Side-chain changes in a minibinder against a lipocalin-like protein

Target, a lipocalin-like domain-containing protein from unclassified Gemmatimonadota, possibly a single domain: MRTLLCVAVVWAACAPGDTSRRSAAGSAQKYAGTWEGRSYRSASDTGTPWRIVTAVAPDGSLRGTMTYTSVTAPPVPIRARDVSDSAVVNELGPYHSIAANAEVVTIATGKVRGDSLNGTFEMRPAGGGNPIMTGNFRSKRVAP

Starting binder, 66 residues: DDDDDEDEKNYQPMFGGKLLPGKAEKAEKKLKRLIKRTKNPEIRKDAQNQLKLVEEQVAAERAAAA

The predicted pose of the binder on its target:
């Protein structure tokens, strides 16, 4: 006695998730690379220079490091909290800030336009609490 | 044991923004102390640059309040 059970393989061809998945992956890649920039209170300030290197990890997340370029200092970890076609929200840290006299996290919201990644940031104690510092940043993609 | 030694070991520049009320004065004090005490000329130079940023903020805020 033989019974063949043909399992119908249901192809979910028209799911909104396909569009969202593709958009997120493409969005993350546009933020990857080497960026040189400055952060400051206002555009008239000299500010603090740094370099960011990020990449899309095997799990699809955008991760990397920021290194200050004005002095030898340990790299600061970066991970993206949120990525879209027009903006990225990066978490920088935790790291020790001598001016804040605290372990801090910087949350930076950036927008890409051509070779520019510019935006705003807020620095808070790593354990939570009120902001210590706020400001702006501008950066440009650099070639190897 | 002194917090200044840990500041030198773990030196990181300020991320360069507007320090909120009460923070600029504390930052200024920490940076001046580091500049005076550090034996590392690279750290001293960078701390002097960071102090200049803090002082620029204080001056701008004072001018805006006038």
């Amino acid at each position: 006695m033989r019974t063949l059970l043909c399992v119908a393989v249901v192809w979910a061809a028209c799911a909104p998730g396909d569009t969202s998945r593709r958009s997120a992956a493409g969005s993350a890649q546009k933020y990857a690379g080497t960026w040189e920039g400055r952060s400051y209170r206002s555009a008239s300030d000299t500010g603090t220079p740094w370099r960011i290197v990020t990449a899309v990890a095997p799990d699809g997340s955008l991760r990397g490091t920021m290194t200050y370029t004005s002095v030898t200092a340990p790299p600061v970890p970066i991970r993206a909290r949120d990525v879209s076609d027009s903006a990225v929200v990066n978490e920088l840290g935790p790291y020790h800030s001598i001016a804040a006299n605290a372990e801090v996290v910087t949350i930076a919201t950036g927008k890409v336009r051509g070779d520019s990644l510019n935006g705003t940031f807020e620095m808070r104690p790593a354990g939570g609490g009120n902001p210590i510092m706020t400001g702006n940043f501008r950066s440009k993609r650099v070639a190897p | 044991d002194d917090d200044d030694d840990e500041d030198e070991k773990n030196y990181q520049p300020m991320f360069g923004g507007k320090l909120l009320p009460g923070k600029a004065e504390k930052a200024e004090k920490k940076l001046k102390r580091l500049i005076k005490r550090t034996k590392n000329p690279e750290i001293r130079k960078d701390a002097q640059n960071q102090l200049k940023l803090v002082e620029e903020q204080v001056a701008a805020e004072r001018a805006a309040a006038a």

The site combined target strands carrying Ser39, Thr48, Tyr68, Phe121 and Ile132 with loops around Arg41, Val71 and Ile98. The binder laid a long loop across it, flanked by helices. All structures and binding outcomes here were computed, with no measured affinities behind them. Each step was compared with the reference, the best design up to then. Below, changed residues are the binder's and their contact partners are the target's.

Step 1 was Gln12→Asp + Leu20→Ala, both in the loop. Gln12 had touched Tyr68 and His96 and hydrogen-bonded to the Pro74 backbone; Leu20 had rested on Pro131 and Ile132. Predicted affinity fell. Asp12 bonded to Tyr68 instead, and Ala20 kept a backbone bond to Ile132 but lost Pro131. Reduced nonpolar cover may have outweighed the new bond.

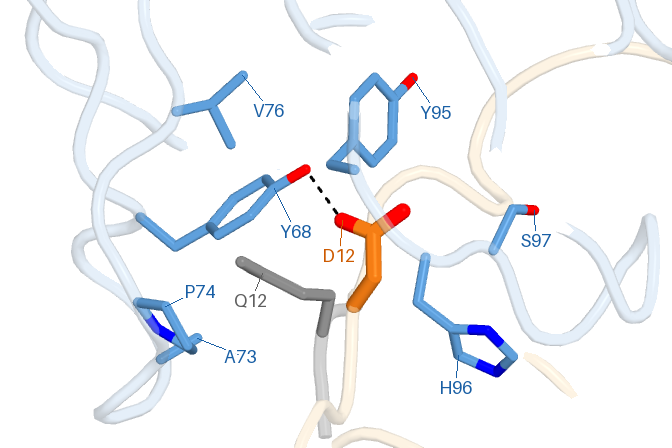
Gln12→Asp near target Tyr68, Tyr95 and His96, with the old side chain gray, the new one orange and target residues blue. Dashes in these pictures mark polar contacts in a single prediction; a bond that most other predictions lack is treated as absent in the text.

Step 2 combined Leu20→Ala + Glu42→Lys + Asp46→Glu. Leu20 had covered Pro131 and Ile132, while in the third helix Glu42 had hydrogen-bonded to Thr72 and Asp46 to Ser70. The calculation disfavored the set. Glu46 kept its bond, but Lys42, which cannot accept hydrogen bonds through its side chain, only brushed Thr72. Losing that anchor and Pro131 probably cost binding.

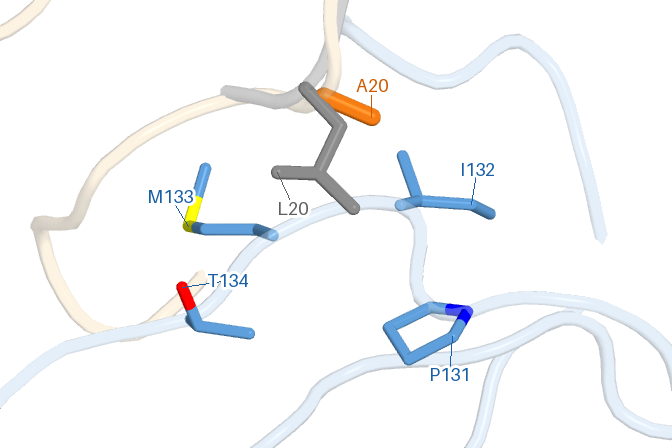
Leu20→Ala beside target Pro131 and Ile132.

Step 3 tried Ile43→Thr + Gln50→Asn, third-helix residues that had grazed Val71 and Thr48, respectively. This was predicted to weaken binding. Neither replacement held a steady contact, and binder Met14 lost its backbone bond to Thr48, so these marginal residues may have supported the loop.

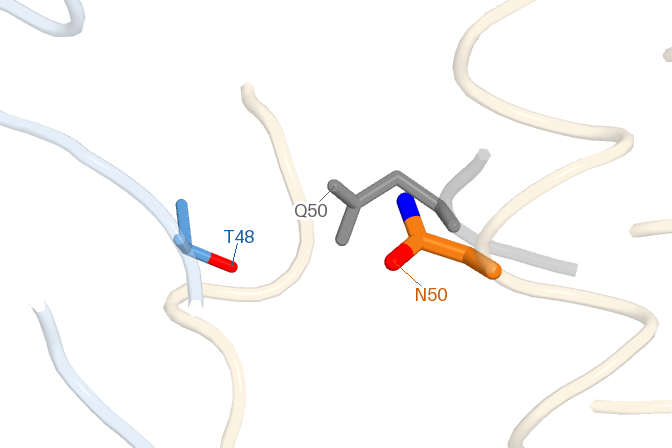
Gln50→Asn near target Thr48.

Step 4 was Gln12→Asn + Phe15→Tyr + Gly16→Pro. Gln12 had bonded to Pro74, Phe15 had filled a pocket including Ser39, Trp50, Tyr68 and Phe121, and Gly16 had paired with the Tyr40 backbone. Predicted binding was greatly reduced, and no reliable arrangement emerged. Proline restricts the backbone and lacks an amide hydrogen, making it a plausible but unisolated cause.

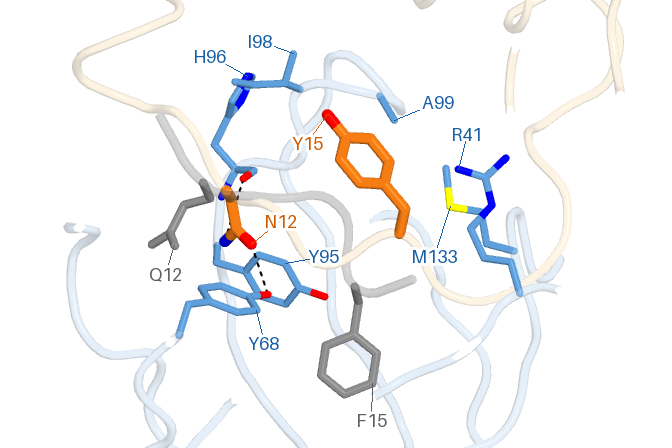
Phe15→Tyr and Gln12→Asn amid target Tyr68, Tyr95 and Met133.

Step 5 brought Phe15→Asn + Leu20→Gln + Ala27→Gly. Phe15 had occupied the pocket, Leu20 had lain against Pro131 and Ile132, and second-helix Ala27 against Ala99. Predicted binding was essentially unchanged, and the reference stayed. Asn15 kept a backbone bond to Ser39 but packed only against Phe121. Binder Lys26 and Leu31 gained contacts with Asn101 and Ala99, though these hardly explain the tolerance for losing the ring.

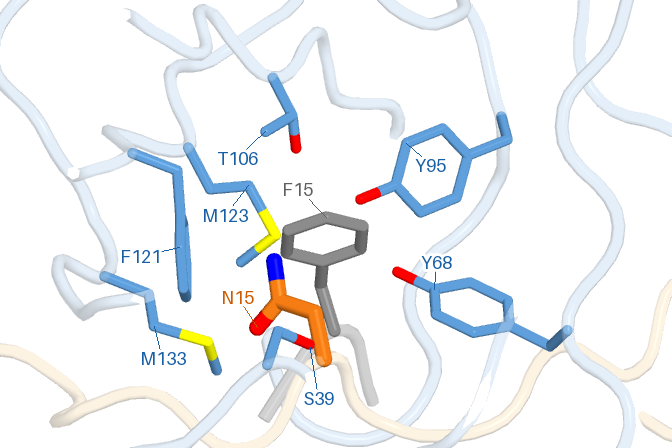
Phe15→Asn among target Ser39, Tyr68 and Phe121.

Step 6 made Leu19→Gln + Ile43→Val + Asp46→Val. Loop residue Leu19 had rested on Met133, Ile43 had skimmed Val71, and Asp46 had bonded to Ser70. Predicted affinity fell sharply, with the binder's placement uncertain. Making a greasy contact polar while removing a hydrogen-bonding group may have loosened separate parts of the interface.

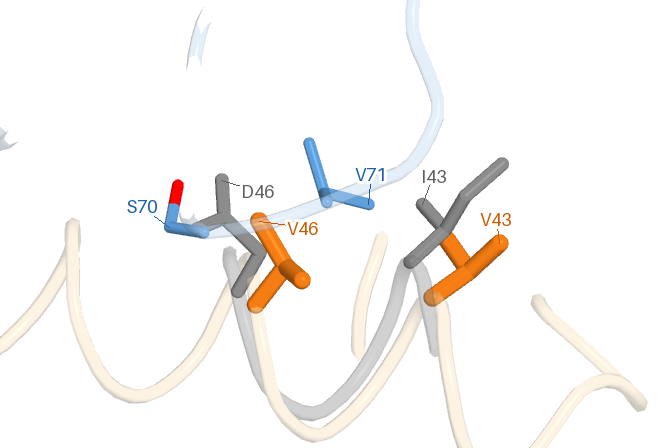
Asp46→Val and Ile43→Val near target Ser70 and Val71, with the variant overlaid on the earlier pose.

Step 7 paired Tyr11→Met + Leu19→Phe. Tyr11, in the loop, had spanned Val71 and Ile98, and Leu19 had touched Met133. The pair was strongly disfavored by the calculation, which gave no dependable complex. Both replacements were hydrophobic, suggesting that shape mattered at one or both positions.

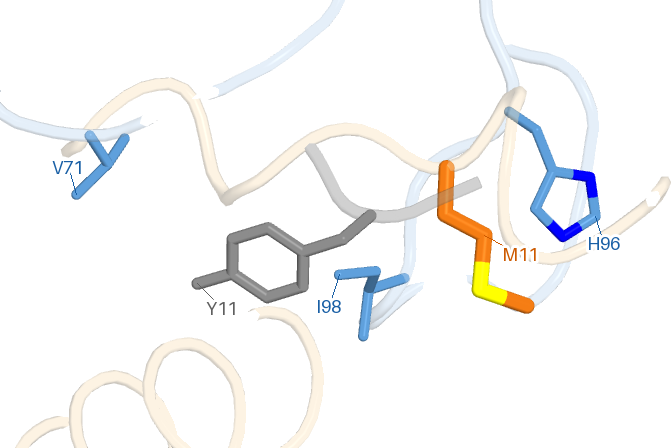
Tyr11→Met near target Val71, His96 and Ile98.

Step 8 was Met14→Tyr + Leu20→Ala + Lys23→Phe. Met14 had touched Ala99 and Met133, Leu20 had touched Pro131 and Ile132, and second-helix Lys23 had leaned on Ile132. The set was predicted to strengthen binding and became the reference. Tyr14 kept methionine's contacts, Phe23 settled against Ile132, and binder Glu56 gained a salt bridge to Arg41. A ring plausibly suited Ile132 better than a charged chain did, although this step alone could not assign credit.

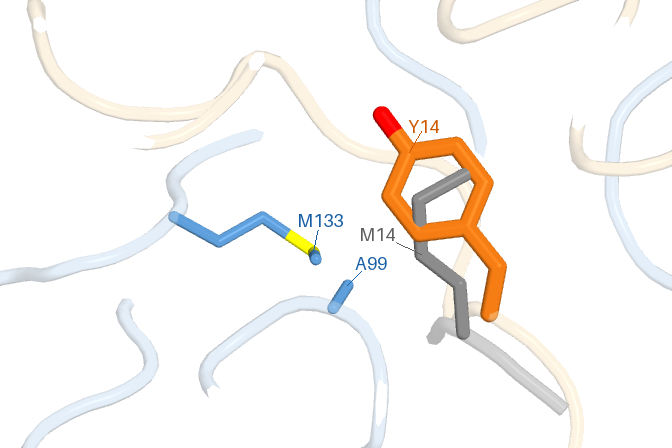
Met14→Tyr beside target Ala99 and Met133.

Step 9 applied Gln12→Asp + Tyr14→Met. Gln12 had contacted Tyr68, Tyr95 and the Pro74 backbone, and Tyr14 had lain on Ala99 and Met133. Predicted affinity rose, and both changes were carried forward. Asp12 bonded to Tyr68 and the loop shifted: Met14 entered the pocket by Ser39, Tyr68, Phe121 and Met123, while binder Phe15 lay against Ile98 and Ala99. Flexible methionine probably suited that space. This design differed from the step 1 variant only by Lys23→Phe, so that change was favored in this background.

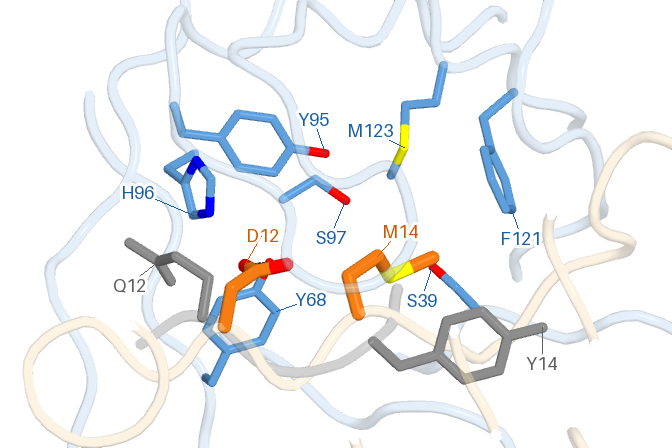
Tyr14→Met and Gln12→Asp among target Ser39, Tyr68, Tyr95 and Phe121.

Step 10 tested Lys30→Arg + Gln50→Asn. Second-helix Lys30 had touched Ile98 and bonded to Asn101; Gln50 now bonded to Thr48 and the Gly47 backbone. Predicted binding was reduced. Arg30 bonded to the Ile98 backbone instead, Asn50 scarcely reached Thr48, and binder Met14 lost part of its packing. As in step 3, asparagine may have been too short.

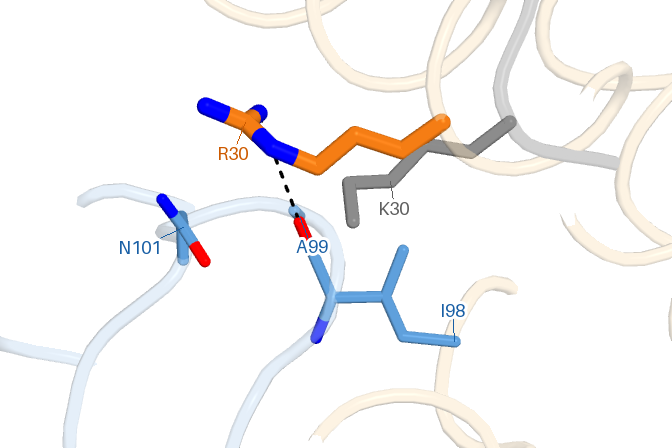
Lys30→Arg beside target Ile98, Ala99 and Asn101.

Step 11 was Asp12→Glu + Phe23→Leu + Glu56→Ser. Asp12 had bonded to Tyr68, Phe23 had covered Ala100 and Ile132, and third-helix Glu56 had paired with Arg41. These changes were predicted to impair binding severely. Glu12 lost the bond, Leu23 kept only Ile132, and Ser56 could not form the salt bridge. The loop slid toward its earlier arrangement, suggesting that charge alone was insufficient at position 12.

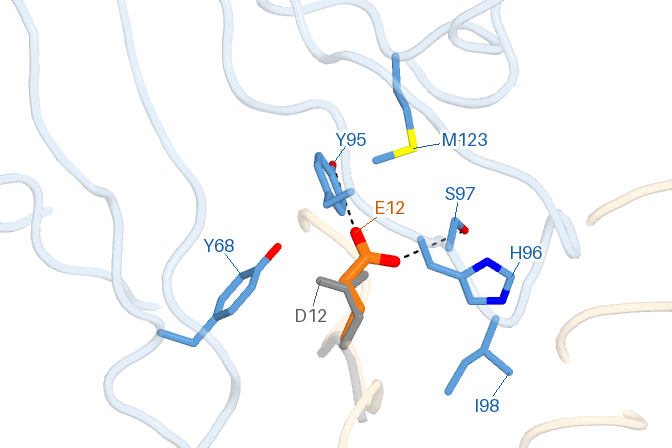
Asp12→Glu near target Tyr68, His96 and Ile98.

Step 12 joined Asp12→Ser + Glu42→Trp, whose original side chains had bonded to Tyr68 and Thr72, respectively. Predicted affinity dropped steeply. Ser12 kept the bond but lost the packing around Tyr95 and Ser97, and Trp42 made only glancing contacts. Binder Met14 also left Ser39 and Thr48, so a bond to Tyr68 was apparently not enough to hold the loop.

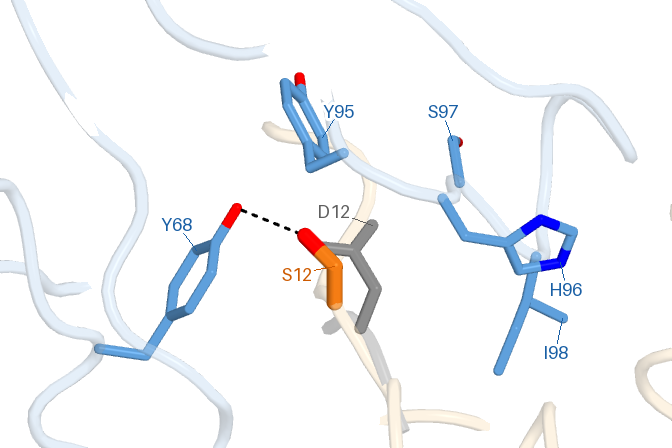
Asp12→Ser near target Tyr68, Tyr95 and Ser97.

Step 13 changed the loop through Pro13→Ala + Phe15→Trp + Gly16→Tyr. All three original backbones had bonded to Thr48; Pro13 had also touched Tyr68 and Val71, and Phe15 Ile98 and Ala99. The calculation heavily disfavored this variant and could not place it reliably. Losing proline's rigidity and glycine's freedom while adding bulk probably disrupted the loop's shape.

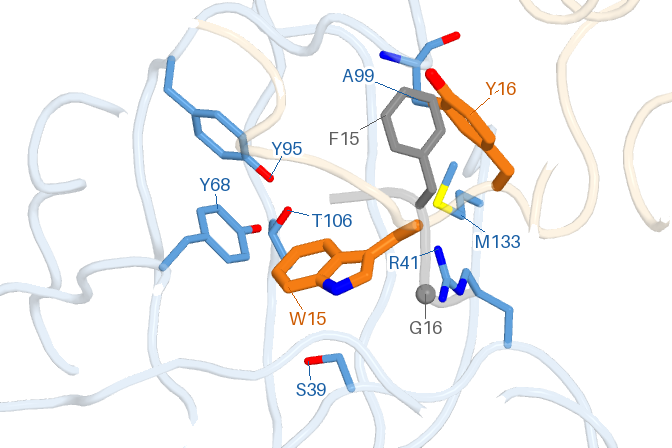
Phe15→Trp and Gly16→Tyr amid target Ser39, Arg41 and Tyr68.

Step 14 was Tyr11→Trp + Phe23→Trp + Leu53→Asp. Tyr11 had touched Val71 and Ile98, Phe23 Ala100 and Ile132, and third-helix Leu53 Asp45 and Gly47. Predicted binding was much reduced. Both tryptophans kept their partners, but Asp53 moved to Thr46 and lost a backbone bond to Arg41, and binder Asp12 left Tyr68. Repulsion from target Asp45 may have contributed.

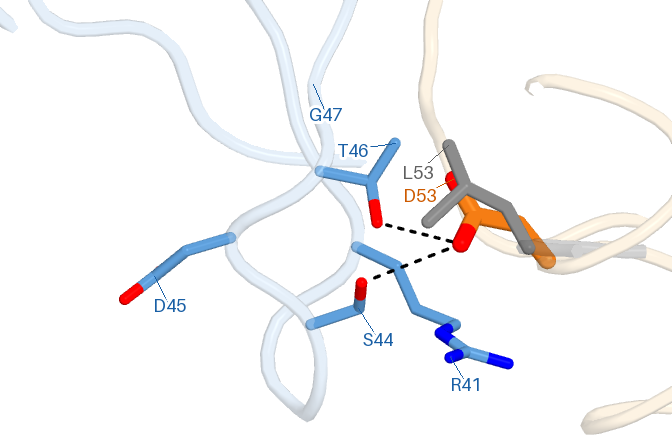
Leu53→Asp near target Arg41, Asp45 and Thr46.

Step 15 combined Phe15→Trp + Asp46→Glu + Leu53→Val. Phe15 had rested on Ile98 and Ala99, Asp46 had bonded to Ser70, and Leu53 had covered Asp45 and Gly47. This was predicted to weaken binding greatly. Trp15 took over the pocket and bonded to Tyr95, displacing binder Met14. Glu46 kept its bond, while Val53 lost its packing. The larger pocket occupant apparently did not repay these losses.

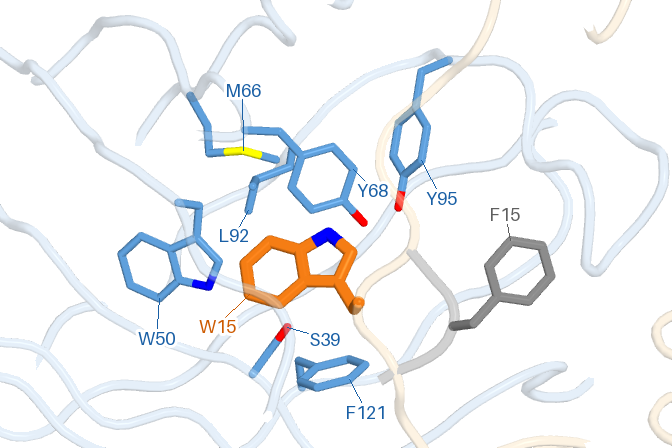
Phe15→Trp among target Trp50, Tyr95 and Phe121, with the old binder overlaid on the new pose.

Step 16 tried Asp12→Ile + Leu19→Ala + Ala20→Leu. Asp12 had bonded to Tyr68, Leu19 had touched Ala99 and Met133, and Ala20 had paired with Ile132. Predicted affinity fell a long way, leaving no trustworthy pose. Isoleucine cannot make the side-chain bond and alanine offers little packing, either of which could have unseated the loop.

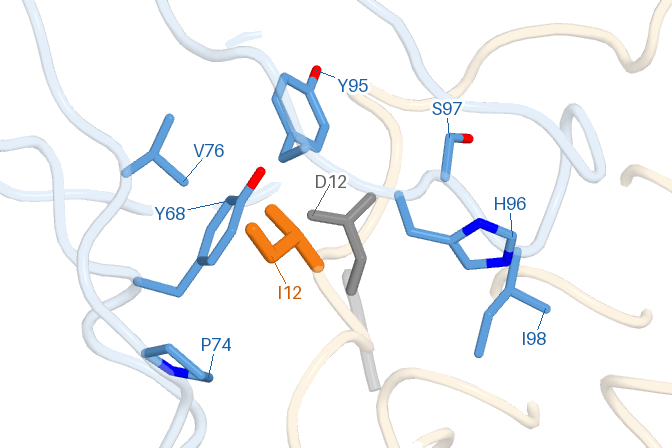
Asp12→Ile near target Tyr68, Tyr95 and Ser97.

Step 17 was Asp12→Gln + Glu42→Ile + Leu53→Phe. Asp12 had bonded to Tyr68 and Glu42 to Thr72, and Leu53 had lain on Asp45 and Gly47. The set was predicted to impair binding greatly. Gln12 returned to the Pro74 backbone, Ile42 merely packed against Val71, and Phe53 leaned on Arg41 and Asp45. Binder Met14 again left Ser39 and Thr48, probably reflecting the lost polar anchors.

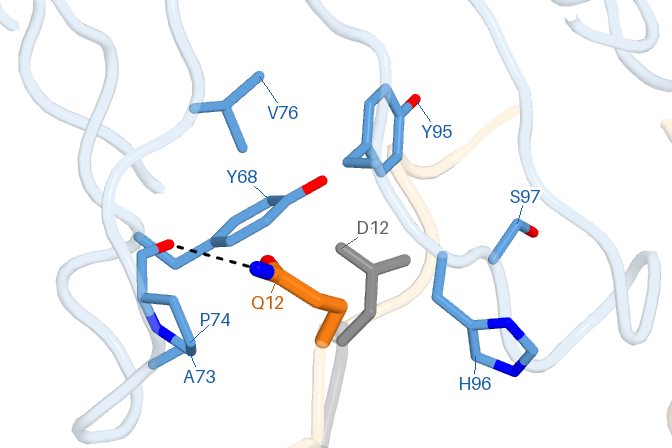
Asp12→Gln near target Tyr68, Pro74 and Tyr95.

The best design came from step 9 and carried Gln12→Asp + Leu20→Ala + Lys23→Phe. Its modelled interface was confident, and its predicted binding was far better than the start's.

Final binder: DDDDDEDEKNYDPMFGGKLAPGFAEKAEKKLKRLIKRTKNPEIRKDAQNQLKLVEEQVAAERAAAA

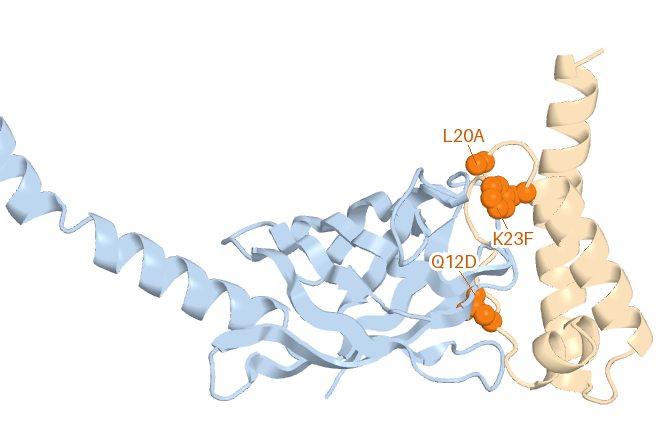
The final complex, with the target pale blue, the binder pale orange and side chains differing from the start as orange spheres.

Against this target, the predictions favored a loop with a short acidic Asp12 at Tyr68, a flexible nonpolar Met14 in the Phe121 pocket, and backbone bonds to Tyr40, Thr48, Ile132 and Thr134. Aromatic Phe23 over Ile132 had the clearest individual support, with small Ala20 alongside it. The favored design also kept binder Tyr11, Pro13, Phe15, Gly16, Leu19 and Leu53 for shape and packing, and polar side chains at Lys30, Glu42, Asp46, Gln50 and Glu56 to meet target Asn101, Thr72, Ser70, Thr48 and Arg41.

The calculation disfavored variants that replaced binder Gly16 or Leu19, put tryptophan at 15, shortened Gln50, removed the Glu42 carboxylate, or exchanged Asp12 or Leu53 once the loop had shifted. Because these changes came in groups, the cautions apply more firmly to the combinations than to any single residue.